The starting design was an 87-residue minibinder that laid the face of a β-sheet against its target, a KfrA N-terminal DNA-binding domain-containing protein from Bowmanella.

Target sequence: MNNADYILSLCQELAAAGKAPSVALVKAKAQKPLPLADILSVLQKWKQAPAQMAAQVKPSKATEVLIPSLEQRVDKLEKQLAELTNLVKQLHQHLQNQ

Starting design: STTVTIIPIVEGPDRRETVVIITSGGKTTYIVIEMTKDGTTIEIWDGNNNLLMRRRAKSSREAKRITERYIRERYPDAEVNLELPDN

The two are predicted to dock like this:
């Protein structure tokens, strides 16, 4: 579970509801405690890119935007699997190079 | 030494939020100032997500005073001039 991805999803839900994402709103909406450093990191990126995100997300697909599409979920999981696989390989090689 | 960073997060007409980040001795403190039509709230958090203080203020000027006093009392080497929007 990636805190940055979760915080980003909360920001997207808040924006869809017409609310500017903020530390208070993210903390209130979160289902778990979130480190303030992670919240602030995402919010600063959000402030810098809201026009780009709005231009890429059209209202006619609002349901799919609020819940990531199956294709988006598969792509994310494949990237996470690749990253984990690489990390395990590095650890295994480190342990064997005794 | 002490580093103070001031970040305006929200600057809308119904809600304004400013975060002050204080780093001193490898420890980080966050001061979250939330300004709404119902009043102003100041929350102070440590780097481990523990709430250290919560106060309400009647105005951004009072919130500025409370925040700057907190910083002066605990970080005497910090120079802070907090610019908050009028409520």
């Amino acid at each position: 579970m990636n805190n940055a991805d979760y915080i980003l999803s909360l920001c997207q839900e808040l924006a869809a509801a017409g609310k500017a994402p903020s530390v208070a709103l993210v903390k209130a909406k979160a289902q778990k405690p979130l480190p303030l450093a992670d919240i602030l990191s995402v919010l600063q990126k959000w402030k810098q890119a809201p026009a780009q995100m709005a231009a890429q997300v059209k209202p006619s697909k609002a349901t799919e935007v609020l819940i990531p599409s199956l294709e988006q979920r598969v792509d994310k999981l494949e990237k996470q699997l690749a990253e984990l696989t690489n990390l395990v390989k590095q650890l295994h090689q480190h342990l064997q190079n005794q | 030494s002490t580093t103070v960073t001031i970040i305006p997060i929200v600057e809308g007409p119904d809600r304004r939020e400013t975060v002050v980040i204080i780093t001193s001795g490898g420890k980080t403190t966050y001061i979250v100032i939330e300004m709404t039509k119902d009043g102003t709230t100041i929350e102070i958090w440590d780097g481990n997500n523990n709430l250290l203080m919560r106060r309400r203020a009647k105005s951004s000027r009072e919130a500025k005073r409370i925040t700057e006093r907190y910083i002066r009392e605990r970080y005497p080497d910090a120079e802070v001039n907090l610019e908050l929007p009028d409520n």

All structures here were computed, and each reported effect reflects how a predicted interface was rated, with nothing measured.

On the binder's first strand, I7 rested on target Q44, the backbone of P8 hydrogen-bonded to target K47, I9 touched target S22, and V10 lay against target A20 and S22. From a binder loop, R15 reached target L25. On the second strand, E17 hydrogen-bonded to the backbone of target V23 and A24 at the start of a helix. Binder V19, I21, Y30, V32 and W45 covered a largely hydrophobic surface formed by target V23, K27, L36 and L40, while binder N49 hydrogen-bonded to the backbone of target L34.

The first round tried I9T+E17I+E34R, and the modelled interface deteriorated sharply. No reliable pose emerged. Isoleucine cannot make the side-chain hydrogen bonds that E17 had made to the target backbone, which is one plausible cause, although the other replacements also changed the surface facing target S22.

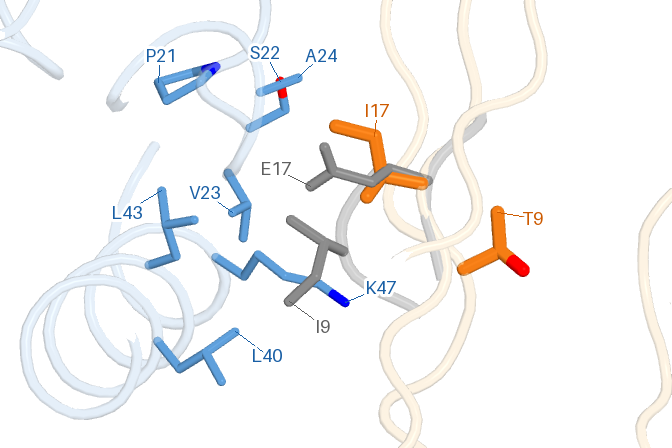
E17I and I9T laid onto the earlier pose near target S22, V23 and A24, with old side chains gray, new ones orange and target residues blue. Throughout, dashed lines are the polar contacts of just the one model drawn; only those that persist from model to model count as bonds in the text.

Round two, I9V+E34Q, was expected to give a weaker binder than the start. The shorter V9 still touched target S22, and Q34 settled against target A24, which E34 had only grazed. But the pose shifted and binder V10 lost target A20, so the cost may have come from the repositioning.

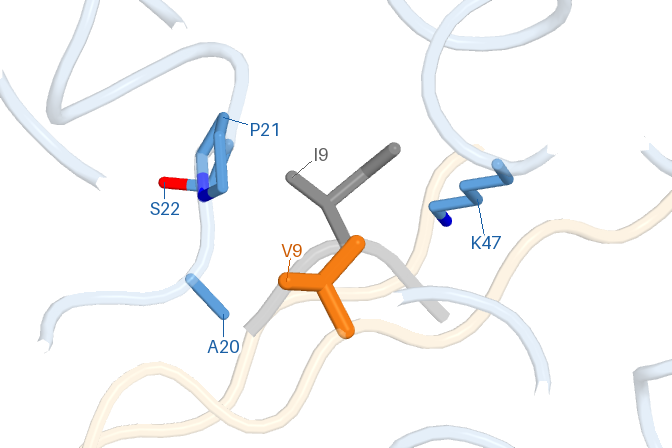
I9V near target A20, S22 and K47, with the old binder laid onto the new pose.

With I9M+R15Y in round three, the modelled interface improved. Where I9 had touched target S22, the longer, flexible methionine reached target L43 and K47. Y15 kept the contact with target L25 that arginine had made, and also packed against target S22 and hydrogen-bonded to it. Methionine suits a leucine and the hydrocarbon stem of a lysine, while tyrosine offers both a flat ring and a polar tip. Either or both could explain the gain, and the pair entered the working design.

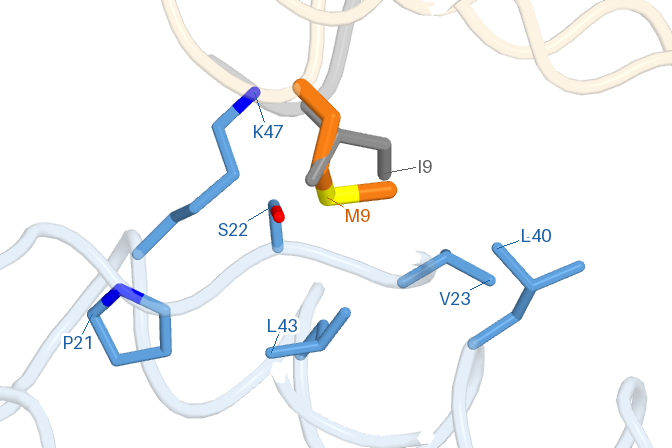
I9M among target S22, L40, L43 and K47.

Round four's M9E+V19L+I21A+E34D was predicted to destabilize the complex severely, and the binder could not be placed with confidence. It put a charge where methionine had met target L43 and resized both second-strand residues lying on target L40. Disrupted hydrophobic packing was a likely cause, but no one replacement could be singled out.

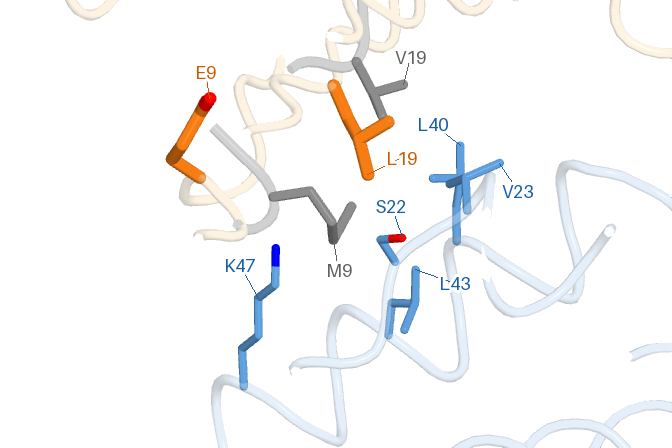
V19L and M9E beside target V23, L40, L43 and K47.

M9D+Y15L+W45Y, in round five, was expected to bind much more weakly than the working design. The short, charged D9 made no lasting contact, and L15 kept target L25 but lost target S22. Y45 stayed on target L36 and hydrogen-bonded to target K27, where tryptophan had packed. Binder E43 gained a salt bridge to that lysine and I7 leaned on target Q44, but these additions apparently could not repay the losses.

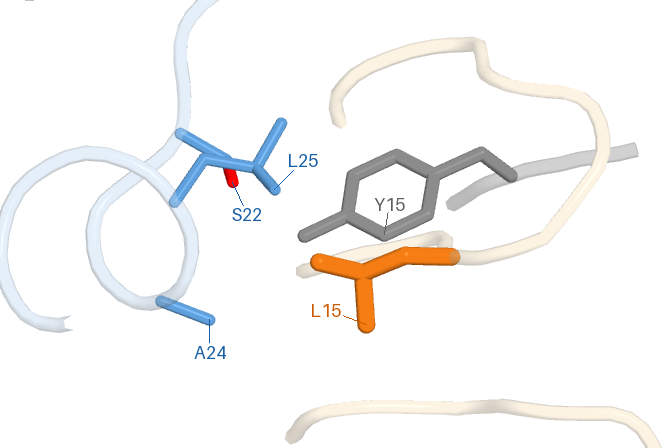
Y15L beside target S22, A24 and L25.

In round six, E17D+Y30L+E34Q+N49R made the modelled interface far poorer, leaving no dependable pose. The replacements shortened the acid that reached the backbone of target V23 and A24, removed the ring on target L36 and L40, and put a long, charged residue where N49 had bonded to target L34. Any of these could have mattered.

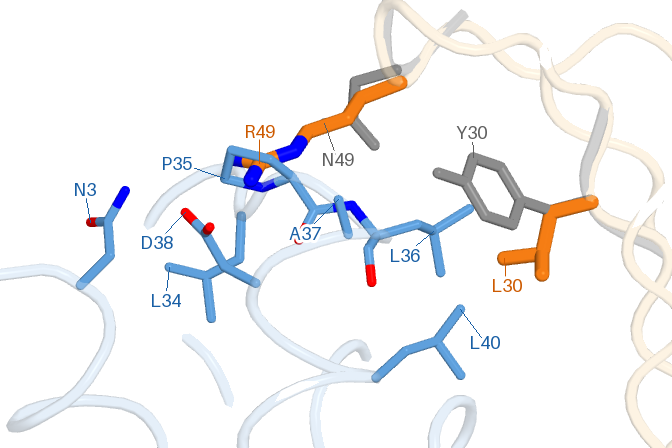
N49R and Y30L laid onto the earlier pose near target L34, L36 and L40.

Round seven tested E17D+Y30F, which was also predicted to be strongly destabilizing. Again the binder had no convincing placement, although both changes were chemically mild. Phenylalanine retains the ring that had covered target L36 and L40, so suspicion fell on aspartate, which keeps the charge of glutamate with less reach. A role for the missing tyrosine hydroxyl could not be excluded.

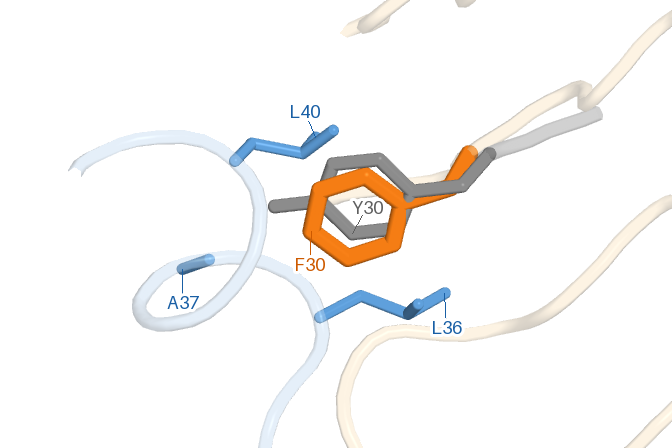
Y30F next to target L36, A37 and L40.

The modelled interface deteriorated markedly with Y15F+Y30Q in round eight. Lacking a hydroxyl, F15 had no hydrogen bond to target S22, and it lay on target A24 instead of S22 and L25. Q30 kept target L40 but traded L36 for A37, and a polar amide is probably a poorer cover for leucines than a ring. Binder I7 gained contact with target Q44, while V10 lost target A20.

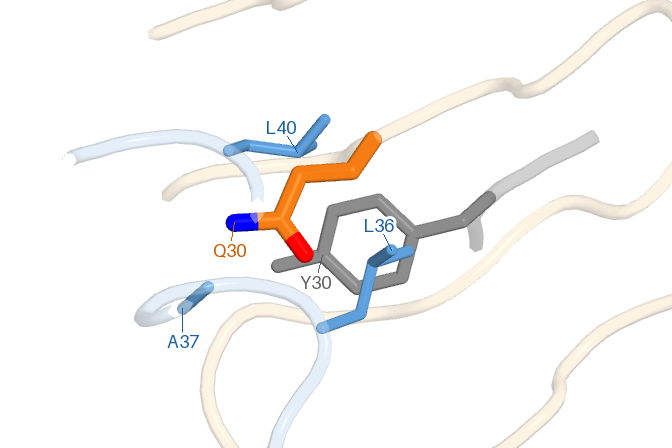
Y30Q with target L36, A37 and L40.

Round nine brought M9I+V10M and a much weaker predicted binder. I9 packed on target L40 and L43 but no longer on K47. M10 held target A20 without S22, and binder Y15 came off target L25. Both new residues were hydrophobic, which suggested that shape mattered here as well as greasiness.

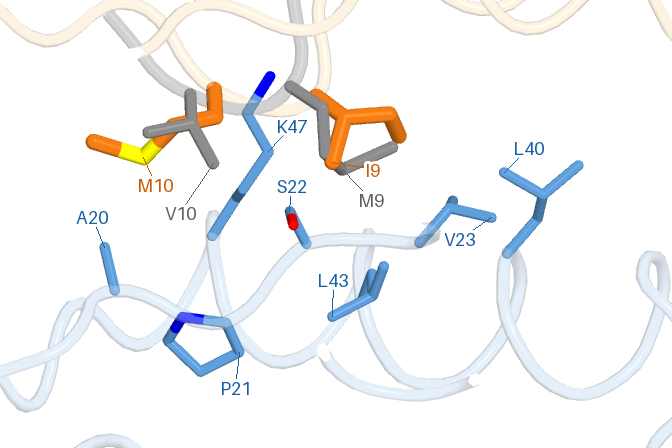
M9I and V10M near target A20, S22, L40, L43 and K47.

For round ten, M9W+Y15L+V32K, the prediction was a greatly destabilized complex, with no trustworthy pose to inspect. Tryptophan may have been too bulky beside target L43, leucine could not hydrogen-bond to target S22, and lysine brought a charge to the spot where valine had covered target V23.

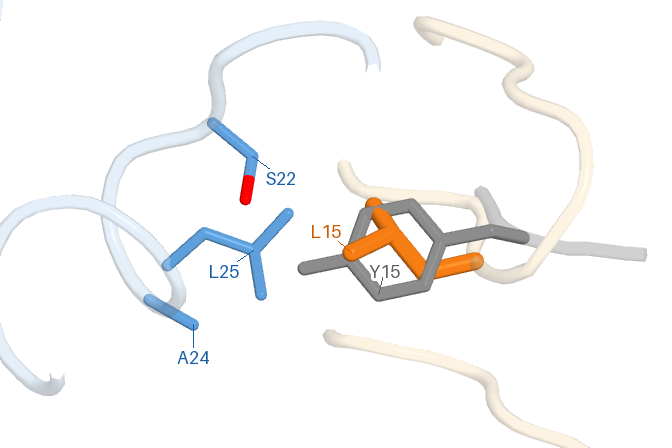
Y15L laid onto the earlier pose by target S22, A24 and L25.

Round eleven combined M9L+V10K+Y15L+E17W, and the modelled interface worsened drastically. The binder's position was uncertain, so no new contacts could be read. Every replaced residue had been at the interface, and all but M9 had touched target S22, so the polar contacts and close fit there were probably disturbed together.

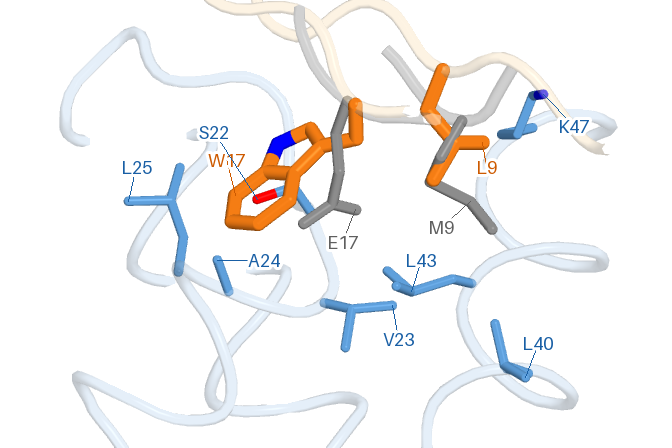
E17W and M9L laid onto the earlier pose near target S22, V23, A24 and L43.

A far weaker binder was also expected from Y15I+E34L+N49F in round twelve, which gave no credible pose. All three replacements exchanged a side chain able to hydrogen-bond for a purely hydrophobic one. Y15 had bonded to target S22 and N49 to the backbone of target L34, and extra hydrophobic surface seemed to be no substitute.

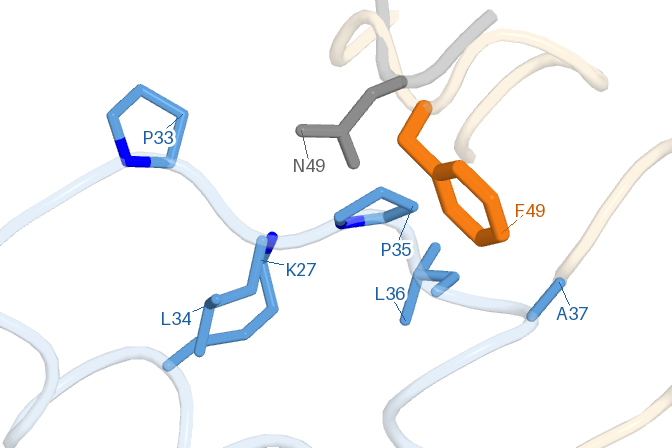
N49F laid onto the earlier pose near target K27, L34 and L36.

In round thirteen, P8A+E17K+I21N was predicted to destabilize the complex. The binder adopted a different pose, with A8 on target A28, far along the chain from its former partner K47. K17 hydrogen-bonded to the backbone of target K27 and A30, and N21 lost the contact isoleucine had made with target L40. Lysine donates hydrogen bonds where glutamate accepts them, which may explain why it found other backbone partners.

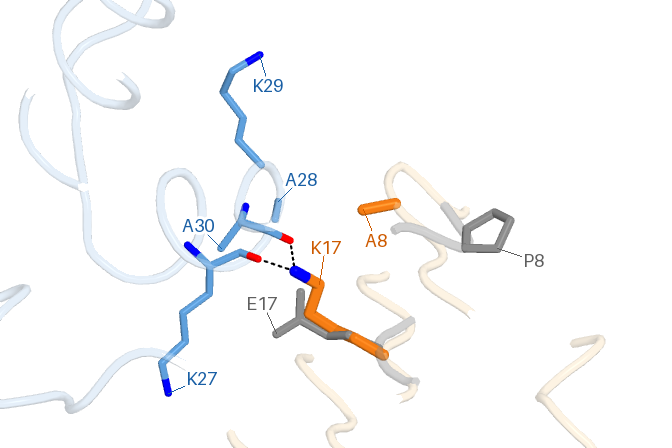
E17K and P8A near target K27, A28 and A30, with the old binder laid onto the new pose.

Round fourteen, I7V+Y15S+N49G, left the modelled interface much worse. V7 only brushed target Q44, much as isoleucine had, while S15 and G49 made no persistent contact. Binder Y30 picked up target A37, but V10 lost target A20. Serine's hydroxyl was presumably too close to the backbone to stand in for tyrosine's.

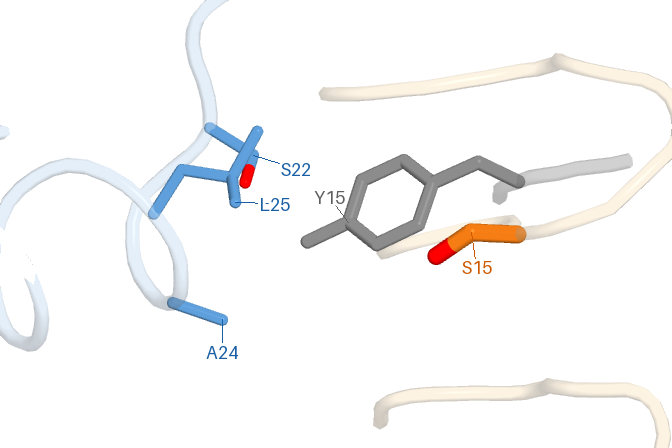
Y15S with target S22, A24 and L25.

I7F+E17R+N49L followed in round fifteen and was expected to weaken binding greatly. No pose was well defined. The first turn of a helix exposes backbone NH groups that suit an acid, so arginine was probably a poor match for target V23 and A24. Leucine also gave up the hydrogen bond of N49, and the effect of enlarging the peripheral I7 was unclear.

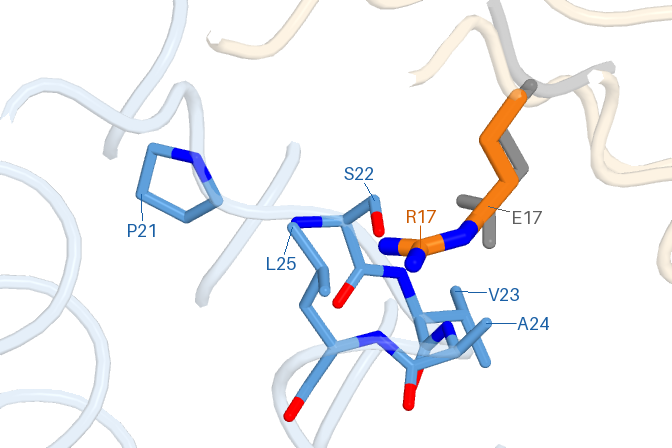
E17R laid onto the earlier pose at target S22, V23 and A24.

Round sixteen introduced T23R+T40I+E43D, which was predicted to stabilize the complex. None of these binder positions held a steady target contact before or after. The visible change was that binder N49 gained a hydrogen bond to target K27. The effect may have been indirect, through the sheet or its surface charge, and all three replacements joined the working design.

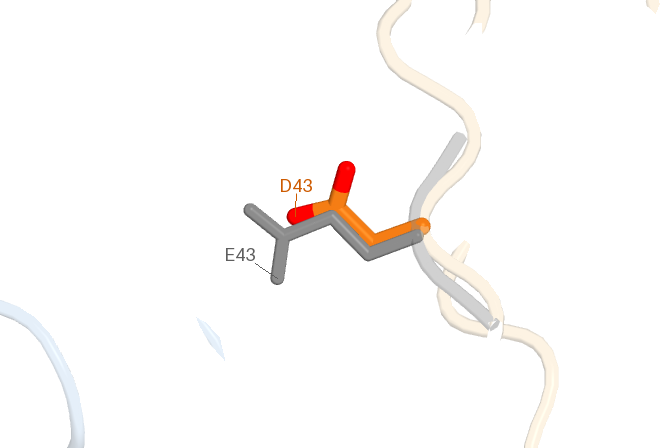
E43D on the binder, with no target residue close enough to be drawn.

With I22V+T41I+Y70W+D86P, round seventeen yielded a design expected to be a stronger binder again. These positions, in two binder strands, a helix and a loop, had no sustained contact with the target in either version, so the contacts did not explain the gain. All four were carried forward.

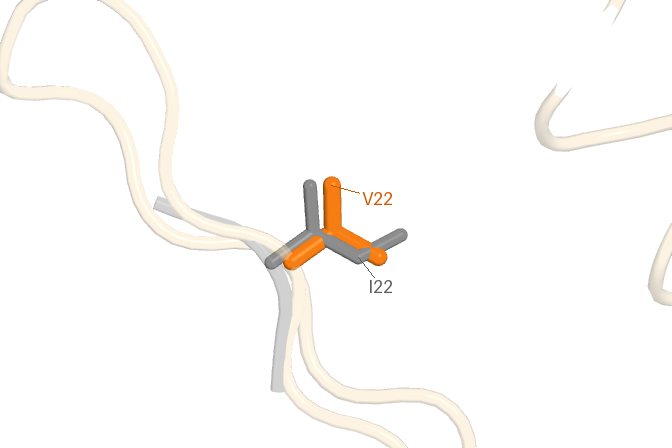
I22V on the binder, with no target residue near enough to show.

Round eighteen tried I7L+V10L+Y15F, and the modelled interface deteriorated substantially. L7 remained marginal, L10 kept target A20 and S22, and binder M9 even added target L40. However, F15 touched target S22 without a hydrogen bond and lost target L25, and binder E17 lost a hydrogen bond it had by then formed with S22. Weakened polar contacts around that serine were a likely cause.

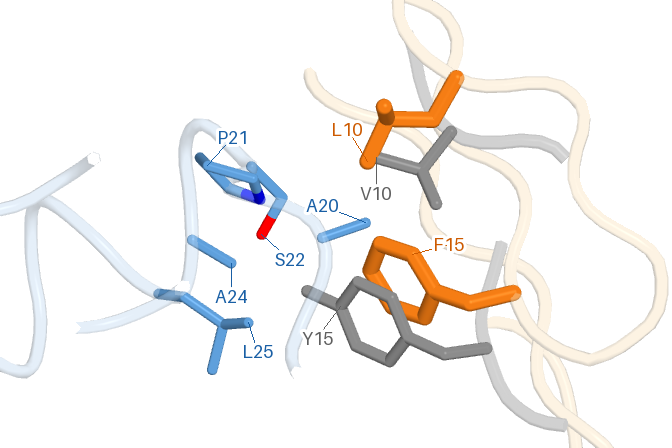
V10L and Y15F around target A20, S22 and L25.

The best design overall was the one from round seventeen, carrying I9M+R15Y+I22V+T23R+T40I+T41I+E43D+Y70W+D86P. Its interface was predicted with confidence, and it was expected to be a far stronger binder than the start.

Final design: STTVTIIPMVEGPDYRETVVIVRSGGKTTYIVIEMTKDGIIIDIWDGNNNLLMRRRAKSSREAKRITERWIRERYPDAEVNLELPPN

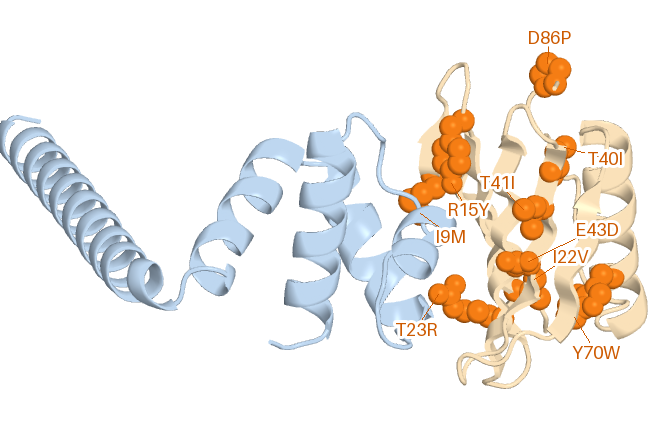
The final complex, with the target pale blue, the binder pale orange and side chains that differ from the start as orange spheres.

The predictions favored a binder that paired precise hydrogen bonds with a well-fitted hydrophobic face. Around target S22, V23 and A24, that meant glutamate at binder position 17, to meet the serine and the exposed backbone, and tyrosine at 15, to bond to the serine while covering target L25. Methionine at 9 reached target L43 and K47, flanked by P8, whose backbone bonded to K47, and a compact V10 on target A20 and S22. Binder V19, I21, Y30, V32 and W45 supplied aliphatic and aromatic cover for target V23, K27, L36 and L40. At the edge, binder N49 provided a small amide for target K27 and the backbone of L34.

The predictions argued against shortening E17 or making it hydrophobic or basic, removing the hydroxyl or ring of Y15, putting charged or polar residues on the hydrophobic face, and giving up the amide of N49. Because replacements always came in groups, these preferences were inferences from recurring patterns. Once M9 and Y15 were in place, the further predicted gains came from leaving the contact residues alone and changing positions away from the interface.